# Antibody substitutions against a clostridial YokE-like PH domain

The antibody covers a surface of the YokE-like PH domain-containing protein from Clostridia that spans the N-terminal strand, a lysine-bearing helix, an exposed hydrophobic patch and a basic turn between strands.

Target sequence: MAIKIYTENFPEKIMEKLFSNHVISQKDDILAVYVNTFLGHINDACIITPEKIIQWINKRNAVERKVLSFKKIKDITYEEKGLYGYINYHLSTKKTFVIKLNRQDGEKFYNLSRETWEKSEE

Starting heavy and light variable domains: VH: DVQLQESGPGLVKPSQSLSLTCTVTGYSDISGAYQNWIRQFPGNKLEWMGYIDESGSTDYNPSLKSRISITRDTSKNQFFLQLNSVTTEDTATYYCAIVAENSQYWGQGTLVTVSA VL: DIVLTQSPTIMSVSPGEKVTLTCSASSSDEDAVFYWYQQKPGSSPKVWIYSTSNLMSGVPARFSGSGSGTSYSLTISSMEAEDAASYFCLQDDLGLWTFGGGTKLELK

Structure prediction before any mutation:
């Protein structure tokens, strides 16, 4: 598995795949992209926009797109265990979505998520 | 148990088209994976030829892009290679492969000889 | 485009010897991910090491991978007969694969 986080200079190939799979649309203003790949196959992705977080799971028996509107997010928490960082998106419905990242990349993506969410709350 | 099997003619004449089929069993729906073609020349060099991804979009090795086409039929769990205008330099063992989450599966390969 | 160079083309080693196989890239690309493949005669290639240094399931612990930038290596701490095979490096550049020319590892 290879994890990449982009905040600028988004690779055209990655963005084309996310668009072709209907993960993102022309209306989305993309602030950051996390992708987890194996031999070019995108296993999962997470996208930050000014209004929402988009999670895409693209696994053998589980293909799922989830939209996490900032209006429905109650809190975003972060914890580190071993080599990993865990970003917890706590929804007003009391459901929680968890993204597991490399420890060094996890804090960066958490900070972007939290900053964007806090701005959306203003 | 995932298995891939290449099928098609083992002998093709120069200037004709090479057409191969990959049949996938033990994997319920290949549309969630990338379907790849790879060839191995005499002398063991490997060349990635191209893929078709889960959305149906293709990408090809630039060296082949003018004469290659990869397509699929997901209802039959099959995907296809067409290579046009072949020469003797296209003689190789052709492999199909699929990539999914943390997994890669290859066929056993089929030798295609291009000879007059 | 990128060229992956593996030298020598053939390497003969005695049982128990340490083996180091090298792969040199013509340029560096931070979006690219490196892999190693093992291929035995009569079989298709198998991904052996992913993301530079991670062993695929079932790969013996005597194997290791390392590298960065343009220089990558596969090491076998102690050569065993079953390790005799061809080894290829691969660069995955956002779905585009480039293979190295390979090194055939033989048992002396």
């Amino acid at each position: 598995m290879a994890i990449k986080i982009y905040t600028e200079n988004f690779p055209e190939k990655i963005m084309e795949k996310l668009f072709s799979n209907h993960v993102i649309s022309q209306k989305d203003d993309i602030l950051a992209v996390y992708v987890n790949t194996f031999l070019g196959h995108i296993n999962d992705a997470c996208i930050i926009t000014p209004e929402k977080i988009i999670q895409w799971i693209n696994k053998r028996n589980a293909v799922e797109r989830k939209v996490l509107s900032f209006k429905k997010i109650k809190d975003i928490t972060y914890e580190e265990k071993g080599l990993y960082g865990y970003i917890n998106y706590h929804l007003s419905t009391k459901k929680t979505f968890v993204i597991k990242l490399n420890r060094q990349d996890g804090e960066k993506f958490y900070n972007l998520s939290r900053e964007t969410w806090e701005k959306s709350e203003e | 148990d995932v298995q891939l099997q290449e099928s098609g003619p083992g002998l093709v004449k120069p200037s004709q088209s090479l057409s191969l089929t990959c049949t996938v069993t033990g994997y319920s729906d290949i549309s969630g994976a990338y379907q790849n073609w790879i060839r191995q020349f005499p002398g063991n060099k490997l060349e990635w030829m191209g893929y078709i991804d889960e959305s149906g979009s293709t990408d090809y090795n630039p060296s082949l892009k003018s004469r290659i086409s990869i397509t699929r039929d997901t209802s039959k769990n099959q995907f296809f290679l067409q290579l046009n205008s072949v020469t003797t330099e296209d003689t190789a063992t052709y492999y199909c492969a699929i990539v999914a989450e943390n997994s890669q599966y290859w066929g056993q390969g089929t030798l295609v000889t291009v000879s007059a | 485009d990128i060229v992956l160079t593996q030298s020598p083309t053939i390497m003969s080693v005695s049982p128990g010897e340490k083996v180091t196989l090298t792969c040199s890239a013509s340029s560096s690309d931070e979006d690219a991910v490196f892999y190693w493949y093992q291929q035995k005669p009569g079989s298709s290639p198998k991904v052996w090491i992913y993301s530079t240094s991670n062993l695929m399931s079932g790969v013996p612990a005597r194997f290791s991978g390392s590298g960065s930038g343009t220089s990558y290596s596969l090491t076998i701490s102690s050569m065993e007969a079953e390790d005799a095979a061809s080894y290829f490096c691969l660069q995955d550049d956002l779905g585009l694969w480039t293979f190295g020319g390979g090194t055939k590892l033989e048992l002396k």

All structures and binding effects here are computed, not measured. Numbering is sequential along each chain. Binder residues are labelled heavy or light, and unlabelled residues belong to the target. Each round modifies the reference, the best design so far.

1. Heavy G32N in CDR-H1 and heavy A100V in CDR-H3 replace small residues that only graze His41 and its surroundings. The pair is predicted to benefit binding and enters the reference. Heavy Asn32 hydrogen-bonds to His41 through its backbone and to the backbone of Arg60, while heavy Val100 rests against Arg60. Either may fill unused space.

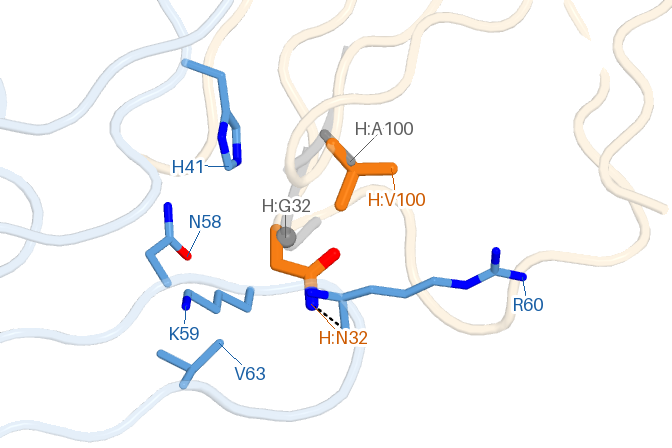
Heavy G32N and A100V near His41, Asn58 and Arg60, with old side chains gray, new ones orange and target residues blue. Here and below, any dashes link polar atoms that lie close in one sampled model; the discussion ignores those that don't recur across predictions.

2. Light E30D shortens a CDR-L1 residue whose backbone bonds to Lys4, and light Y50G removes a framework ring lying against Met1 and Phe38. Introducing both is expected to leave binding intact, and the reference stays. The backbone bond survives, and light Val47 reaches Phe38, perhaps compensating for the ring.

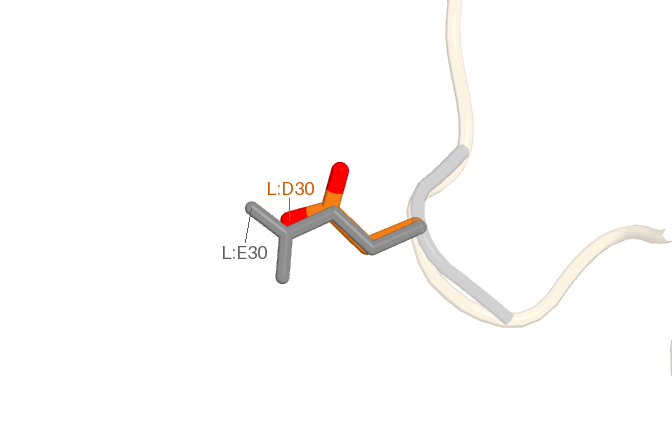
The site of light E30D.

3. Heavy Y34H changes a CDR-H1 ring against Gly40 and His41, while light L90W enlarges a CDR-L3 residue just brushing Leu39. The variant is modelled as less able to bind and is dropped. Heavy His34 keeps both contacts and light Trp90 meets Leu39. The contacts do not explain the loss, though crowding by tryptophan is possible.

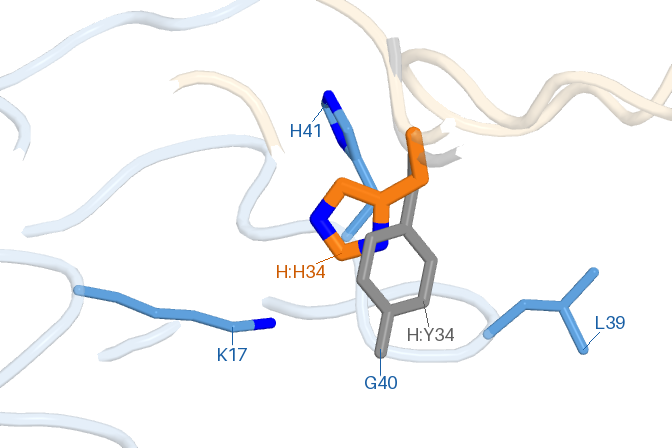
Heavy Y34H with Lys17, Leu39, Gly40 and His41.

4. Heavy Y105F, marginally near Arg60, accompanies light D31S, Y50I and W97L, whose original residues contact Tyr6, Met1 with Phe38, and Leu39, respectively. Carrying these, the antibody is predicted to bind like the reference, which stands. Hydrogen bonds to Tyr6 and the Leu39 backbone disappear, but light Ile50 and light Leu97 still cover Phe38 and Leu39, which may suffice.

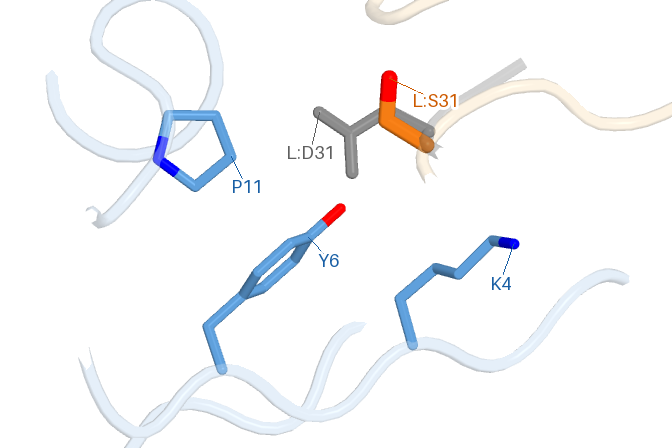
Light D31S with Lys4, Tyr6 and Pro11.

5. Heavy Y34S removes the ring against Gly40 and His41, and heavy E54Y replaces a CDR-H2 acid bonded to Asn58. Computed binding is judged equivalent, so neither is kept. Heavy Ser34 hydrogen-bonds to His41, and heavy Tyr54 lies against Asn21 and Trp56. The two sites trade packing and polar contact in opposite directions, possibly balancing out.

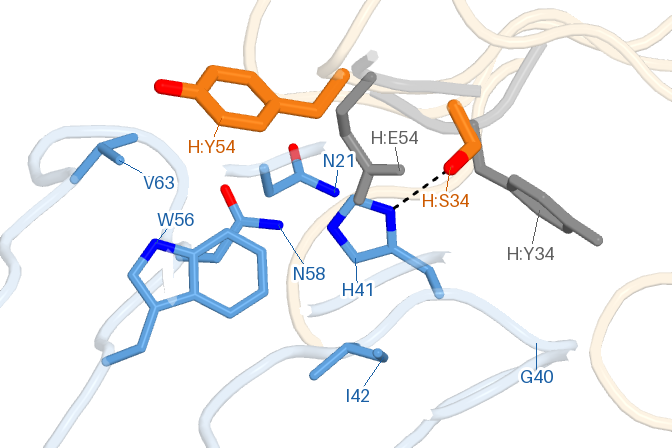
Heavy E54Y and Y34S with Asn21, His41, Trp56 and Asn58.

6. Heavy Y27G removes a CDR-H1 ring from Arg60, light Y50L changes the contact with Met1 and Phe38, and light L90N alters the leucine bordering Leu39. The set is predicted to be highly detrimental to binding and is discarded. Arg60 loses the ring and its bond to heavy Gly26, and light Met56 leaves Phe38. A looser CDR-H1 or a polar group beside Leu39 could be responsible.

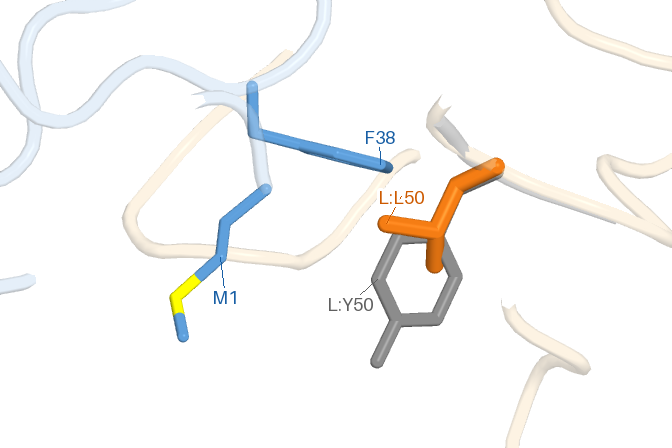
Light Y50L with Met1 and Phe38.

7. Heavy Y34S returns beside Gly40 and His41, with heavy V99T against Phe38, Leu39 and His41, heavy N102E at Met1 and Asn43, and light D29S, where there is no stable contact. Introducing them is expected to raise binding, and all enter the reference. Heavy Ser34 bonds to His41, heavy Thr99 preserves valine's packing, and heavy Glu102 retains only Met1. Added negative charge may suit this basic surface, but no substitution's contribution is isolated.

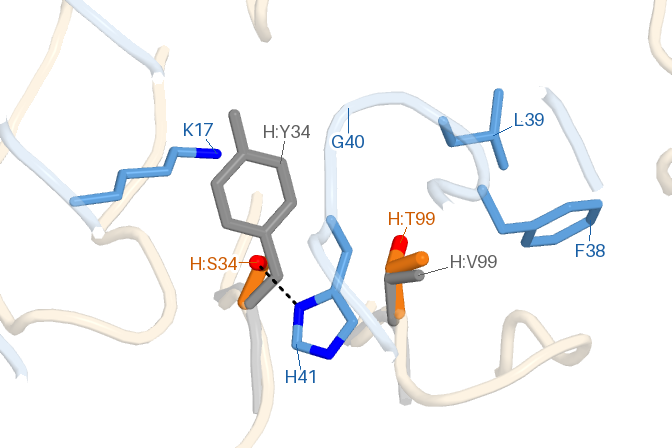
Heavy V99T and Y34S with Phe38, Leu39, Gly40 and His41.

8. Heavy V100I and E102Y enlarge CDR-H3 residues touching Arg60 and Met1, while light A32G and L96P alter loop positions without lasting target contact. The variant is modelled as less able to bind and is set aside. Heavy Ile100 keeps Arg60 and heavy Tyr102 adds Asn36 and Asn43, but CDR-H2 packing against Lys17 recedes. Altered loop geometry or the lost charge may outweigh the additions.

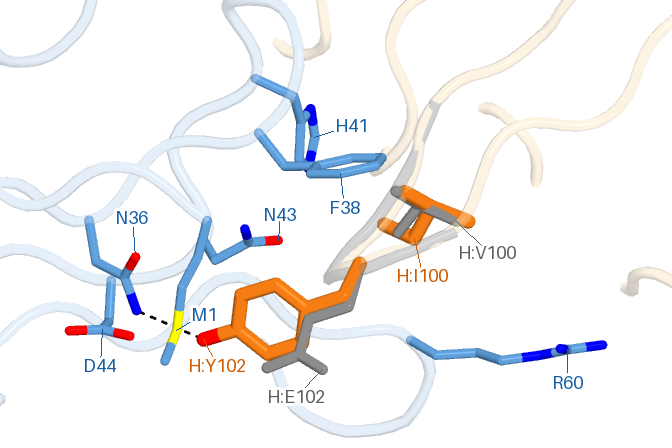
Heavy E102Y and V100I with Met1, Asn36, Asn43 and Arg60.

9. Heavy N32W replaces a residue now bonded to His41, Asn58 and Lys59, and heavy E54N one contacting Lys17, His41 and Ile42. Light D31V and M56F change the partners of Tyr6 and Phe38. With these, predicted binding is worse than for the reference, which stays. Heavy Trp32 spreads over Arg60 through Val63, heavy Asn54 hardly engages, and both light positions pack against their former partners. The new packing probably fails to repay the lost hydrogen bonds and Lys17 salt bridge.

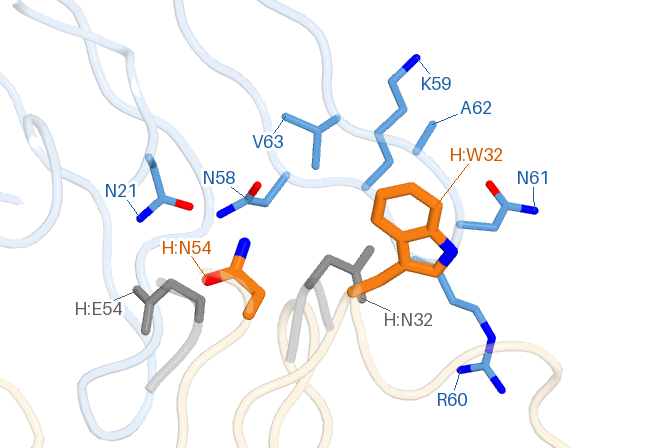
Heavy N32W and E54N with Asn21 and Asn58 through Val63.

10. Heavy Y27Q and light Y50L replace the rings against Arg60 and against Met1 and Phe38. Modelled binding is judged equivalent, leaving the reference unchanged. Heavy Gln27 only skims Arg60, while light Leu50 holds both contacts. This suggests that round 6 suffers more from heavy Gly27 or light Asn90 than from losing either ring, although the backgrounds differ.

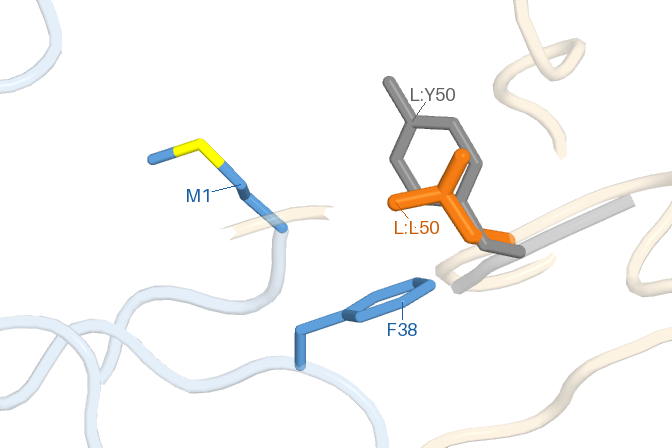
Light Y50L beside Met1 and Phe38.

11. Heavy N32L and S34D change hydrogen-bond partners of His41, heavy D53I a CDR-H2 contact with Lys17, and light S51T a CDR-L2 residue bonded to the Met1 backbone. Together they are predicted to harm binding and are not retained. Heavy Asp34 forms a salt bridge with Lys17 as heavy Glu54 loses its own, while heavy Ile53 and light Thr51 keep their partners. Heavy Leu32 makes none of asparagine's bonds, a plausible cause.

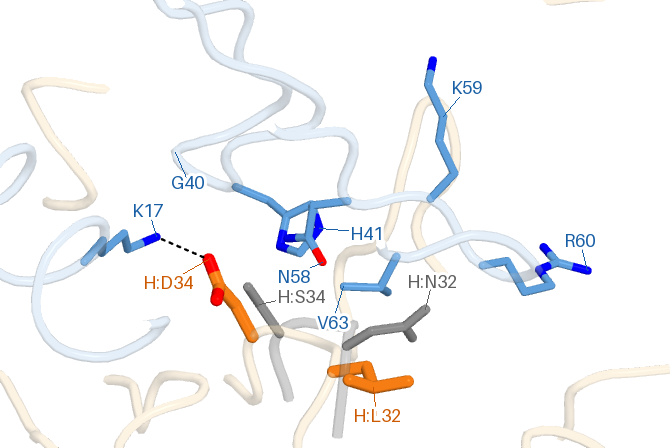
Heavy N32L and S34D with Lys17, His41, Asn58 and Lys59.

12. Heavy Q104V in CDR-H3 and light M56L in CDR-L2 replace flexible side chains touching Leu39 and Phe38. Introducing them is expected to lower binding, so the reference holds. Heavy Val104 still meets Leu39, but light Leu56 loses Phe38 and heavy Glu54 loses Lys17. Shorter, branched side chains may enclose the hydrophobic patch less well.

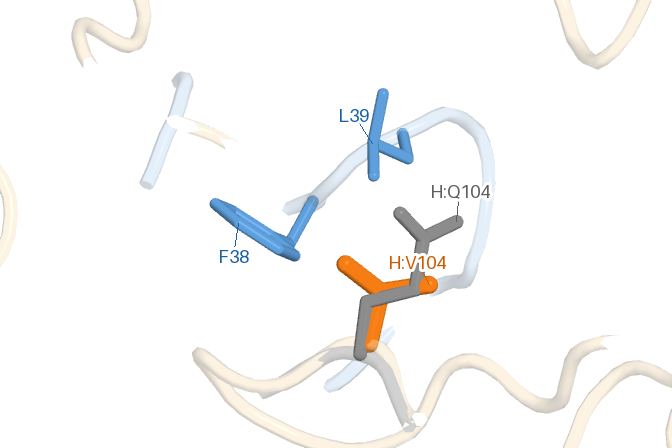
Heavy Q104V with Phe38 and Leu39.

13. Heavy G26D and Y27W alter the CDR-H1 pair holding Arg60, and heavy E54H replaces the acid contacting Lys17, His41 and Ile42. The variant is modelled as better able to bind and becomes the reference. Heavy Asp26 keeps the backbone bond, heavy Trp27 lies against Arg60, heavy His54 shifts to Val63, and heavy Tyr51 bonds to Lys17. A broader ring and nearby acid plausibly suit arginine, though the CDR-H2 rearrangement may matter too.

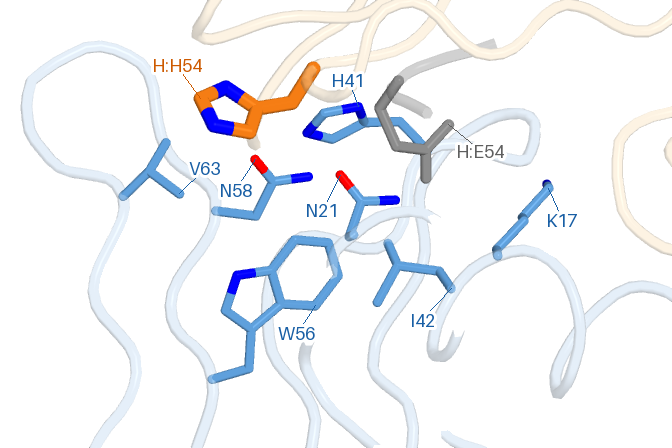
Heavy E54H with Lys17, His41, Ile42 and Val63.

14. Heavy Y51F and S55R change CDR-H2 residues bonded to Lys17 and Asn21, heavy Q104Y a contact with Leu39, and light D31E the acid bonded to Tyr6. Carrying these, the antibody is predicted to bind far worse than the reference, which remains. Heavy Arg55 reaches Ser20 through His22 and heavy Tyr104 adds Phe38, but the bonds to Lys17 and Tyr6 vanish, as do those from heavy Asp53 and heavy Ser57. Disrupted polar pairing along the helix is a likely contributor.

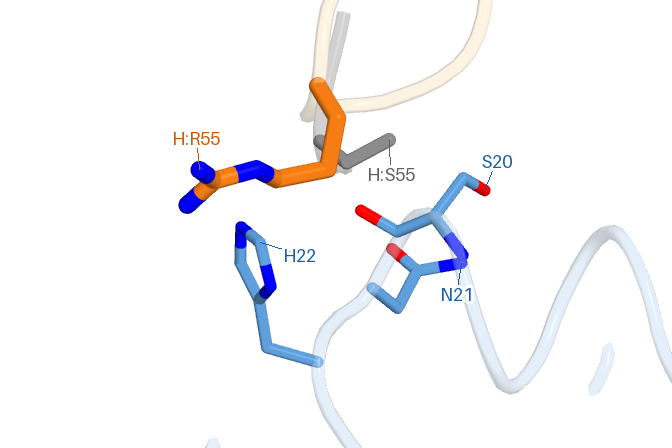
Heavy S55R with Ser20, Asn21 and His22.

15. Heavy N32R replaces the asparagine contacting Arg60 and Val63, and heavy E102D shortens the acid against Met1. Computed binding is judged worse, and neither is adopted. Heavy Arg32 retains only Val63, heavy Asp102 scarcely reaches Met1, and heavy Asp26 loses Arg60. Repulsion near Lys59 and Arg60, reduced reach, or both could explain this.

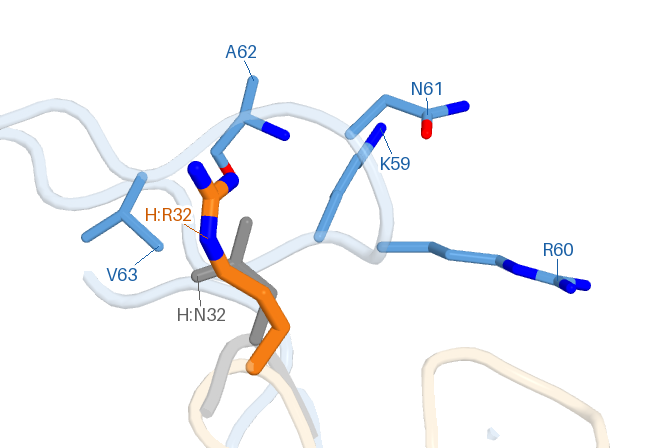
Heavy N32R with Lys59 through Val63.

The best design comes from round 13 and is predicted to bind far better than the start. It carries heavy G26D, Y27W, G32N, Y34S, E54H, V99T, A100V and N102E, plus light D29S.

Final sequences: VH: DVQLQESGPGLVKPSQSLSLTCTVTDWSDISNASQNWIRQFPGNKLEWMGYIDHSGSTDYNPSLKSRISITRDTSKNQFFLQLNSVTTEDTATYYCAITVEESQYWGQGTLVTVSA VL: DIVLTQSPTIMSVSPGEKVTLTCSASSSSEDAVFYWYQQKPGSSPKVWIYSTSNLMSGVPARFSGSGSGTSYSLTISSMEAEDAASYFCLQDDLGLWTFGGGTKLELK

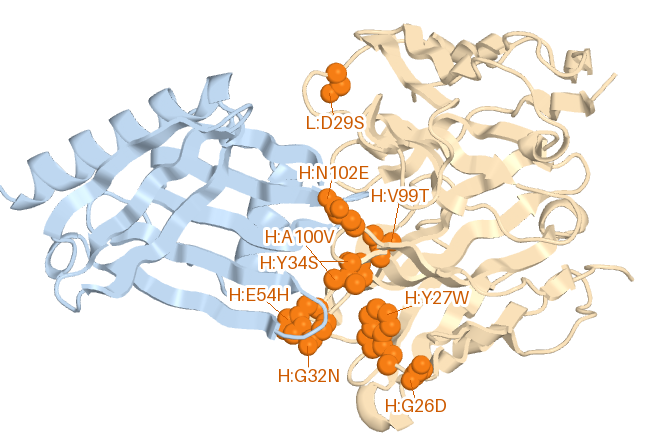
The final complex, with the target pale blue, the binder pale orange and side chains differing from the start as orange spheres.

The predictions favor a binder that encloses Phe38 and Leu39 with aromatic or flexible side chains, here light Tyr35, light Met56, light Trp97 and heavy Gln104, alongside compact heavy Thr99. Around Arg60 they favor acidic heavy Asp26, aromatic heavy Trp27, hydrogen-bonding heavy Asn32 and small, hydrophobic heavy Val100, with heavy Ser34 bonding to nearby His41. Along the helix they favor polar partners: heavy Tyr51 for Lys17, heavy Asp53 and heavy Ser55 for Asn21, heavy Ser57 for Ser20, and heavy Asp59 for Lys13.

Light position 50 appears tolerant. The predictions disfavor designs with bulky or positive residues at heavy 32, glycine at heavy 27, tryptophan or asparagine at light 90, shortened side chains at both heavy 104 and light 56, or broken hydrogen bonds between CDR-H2 and the helix. Every round changes several residues, so these preferences rest on combinations.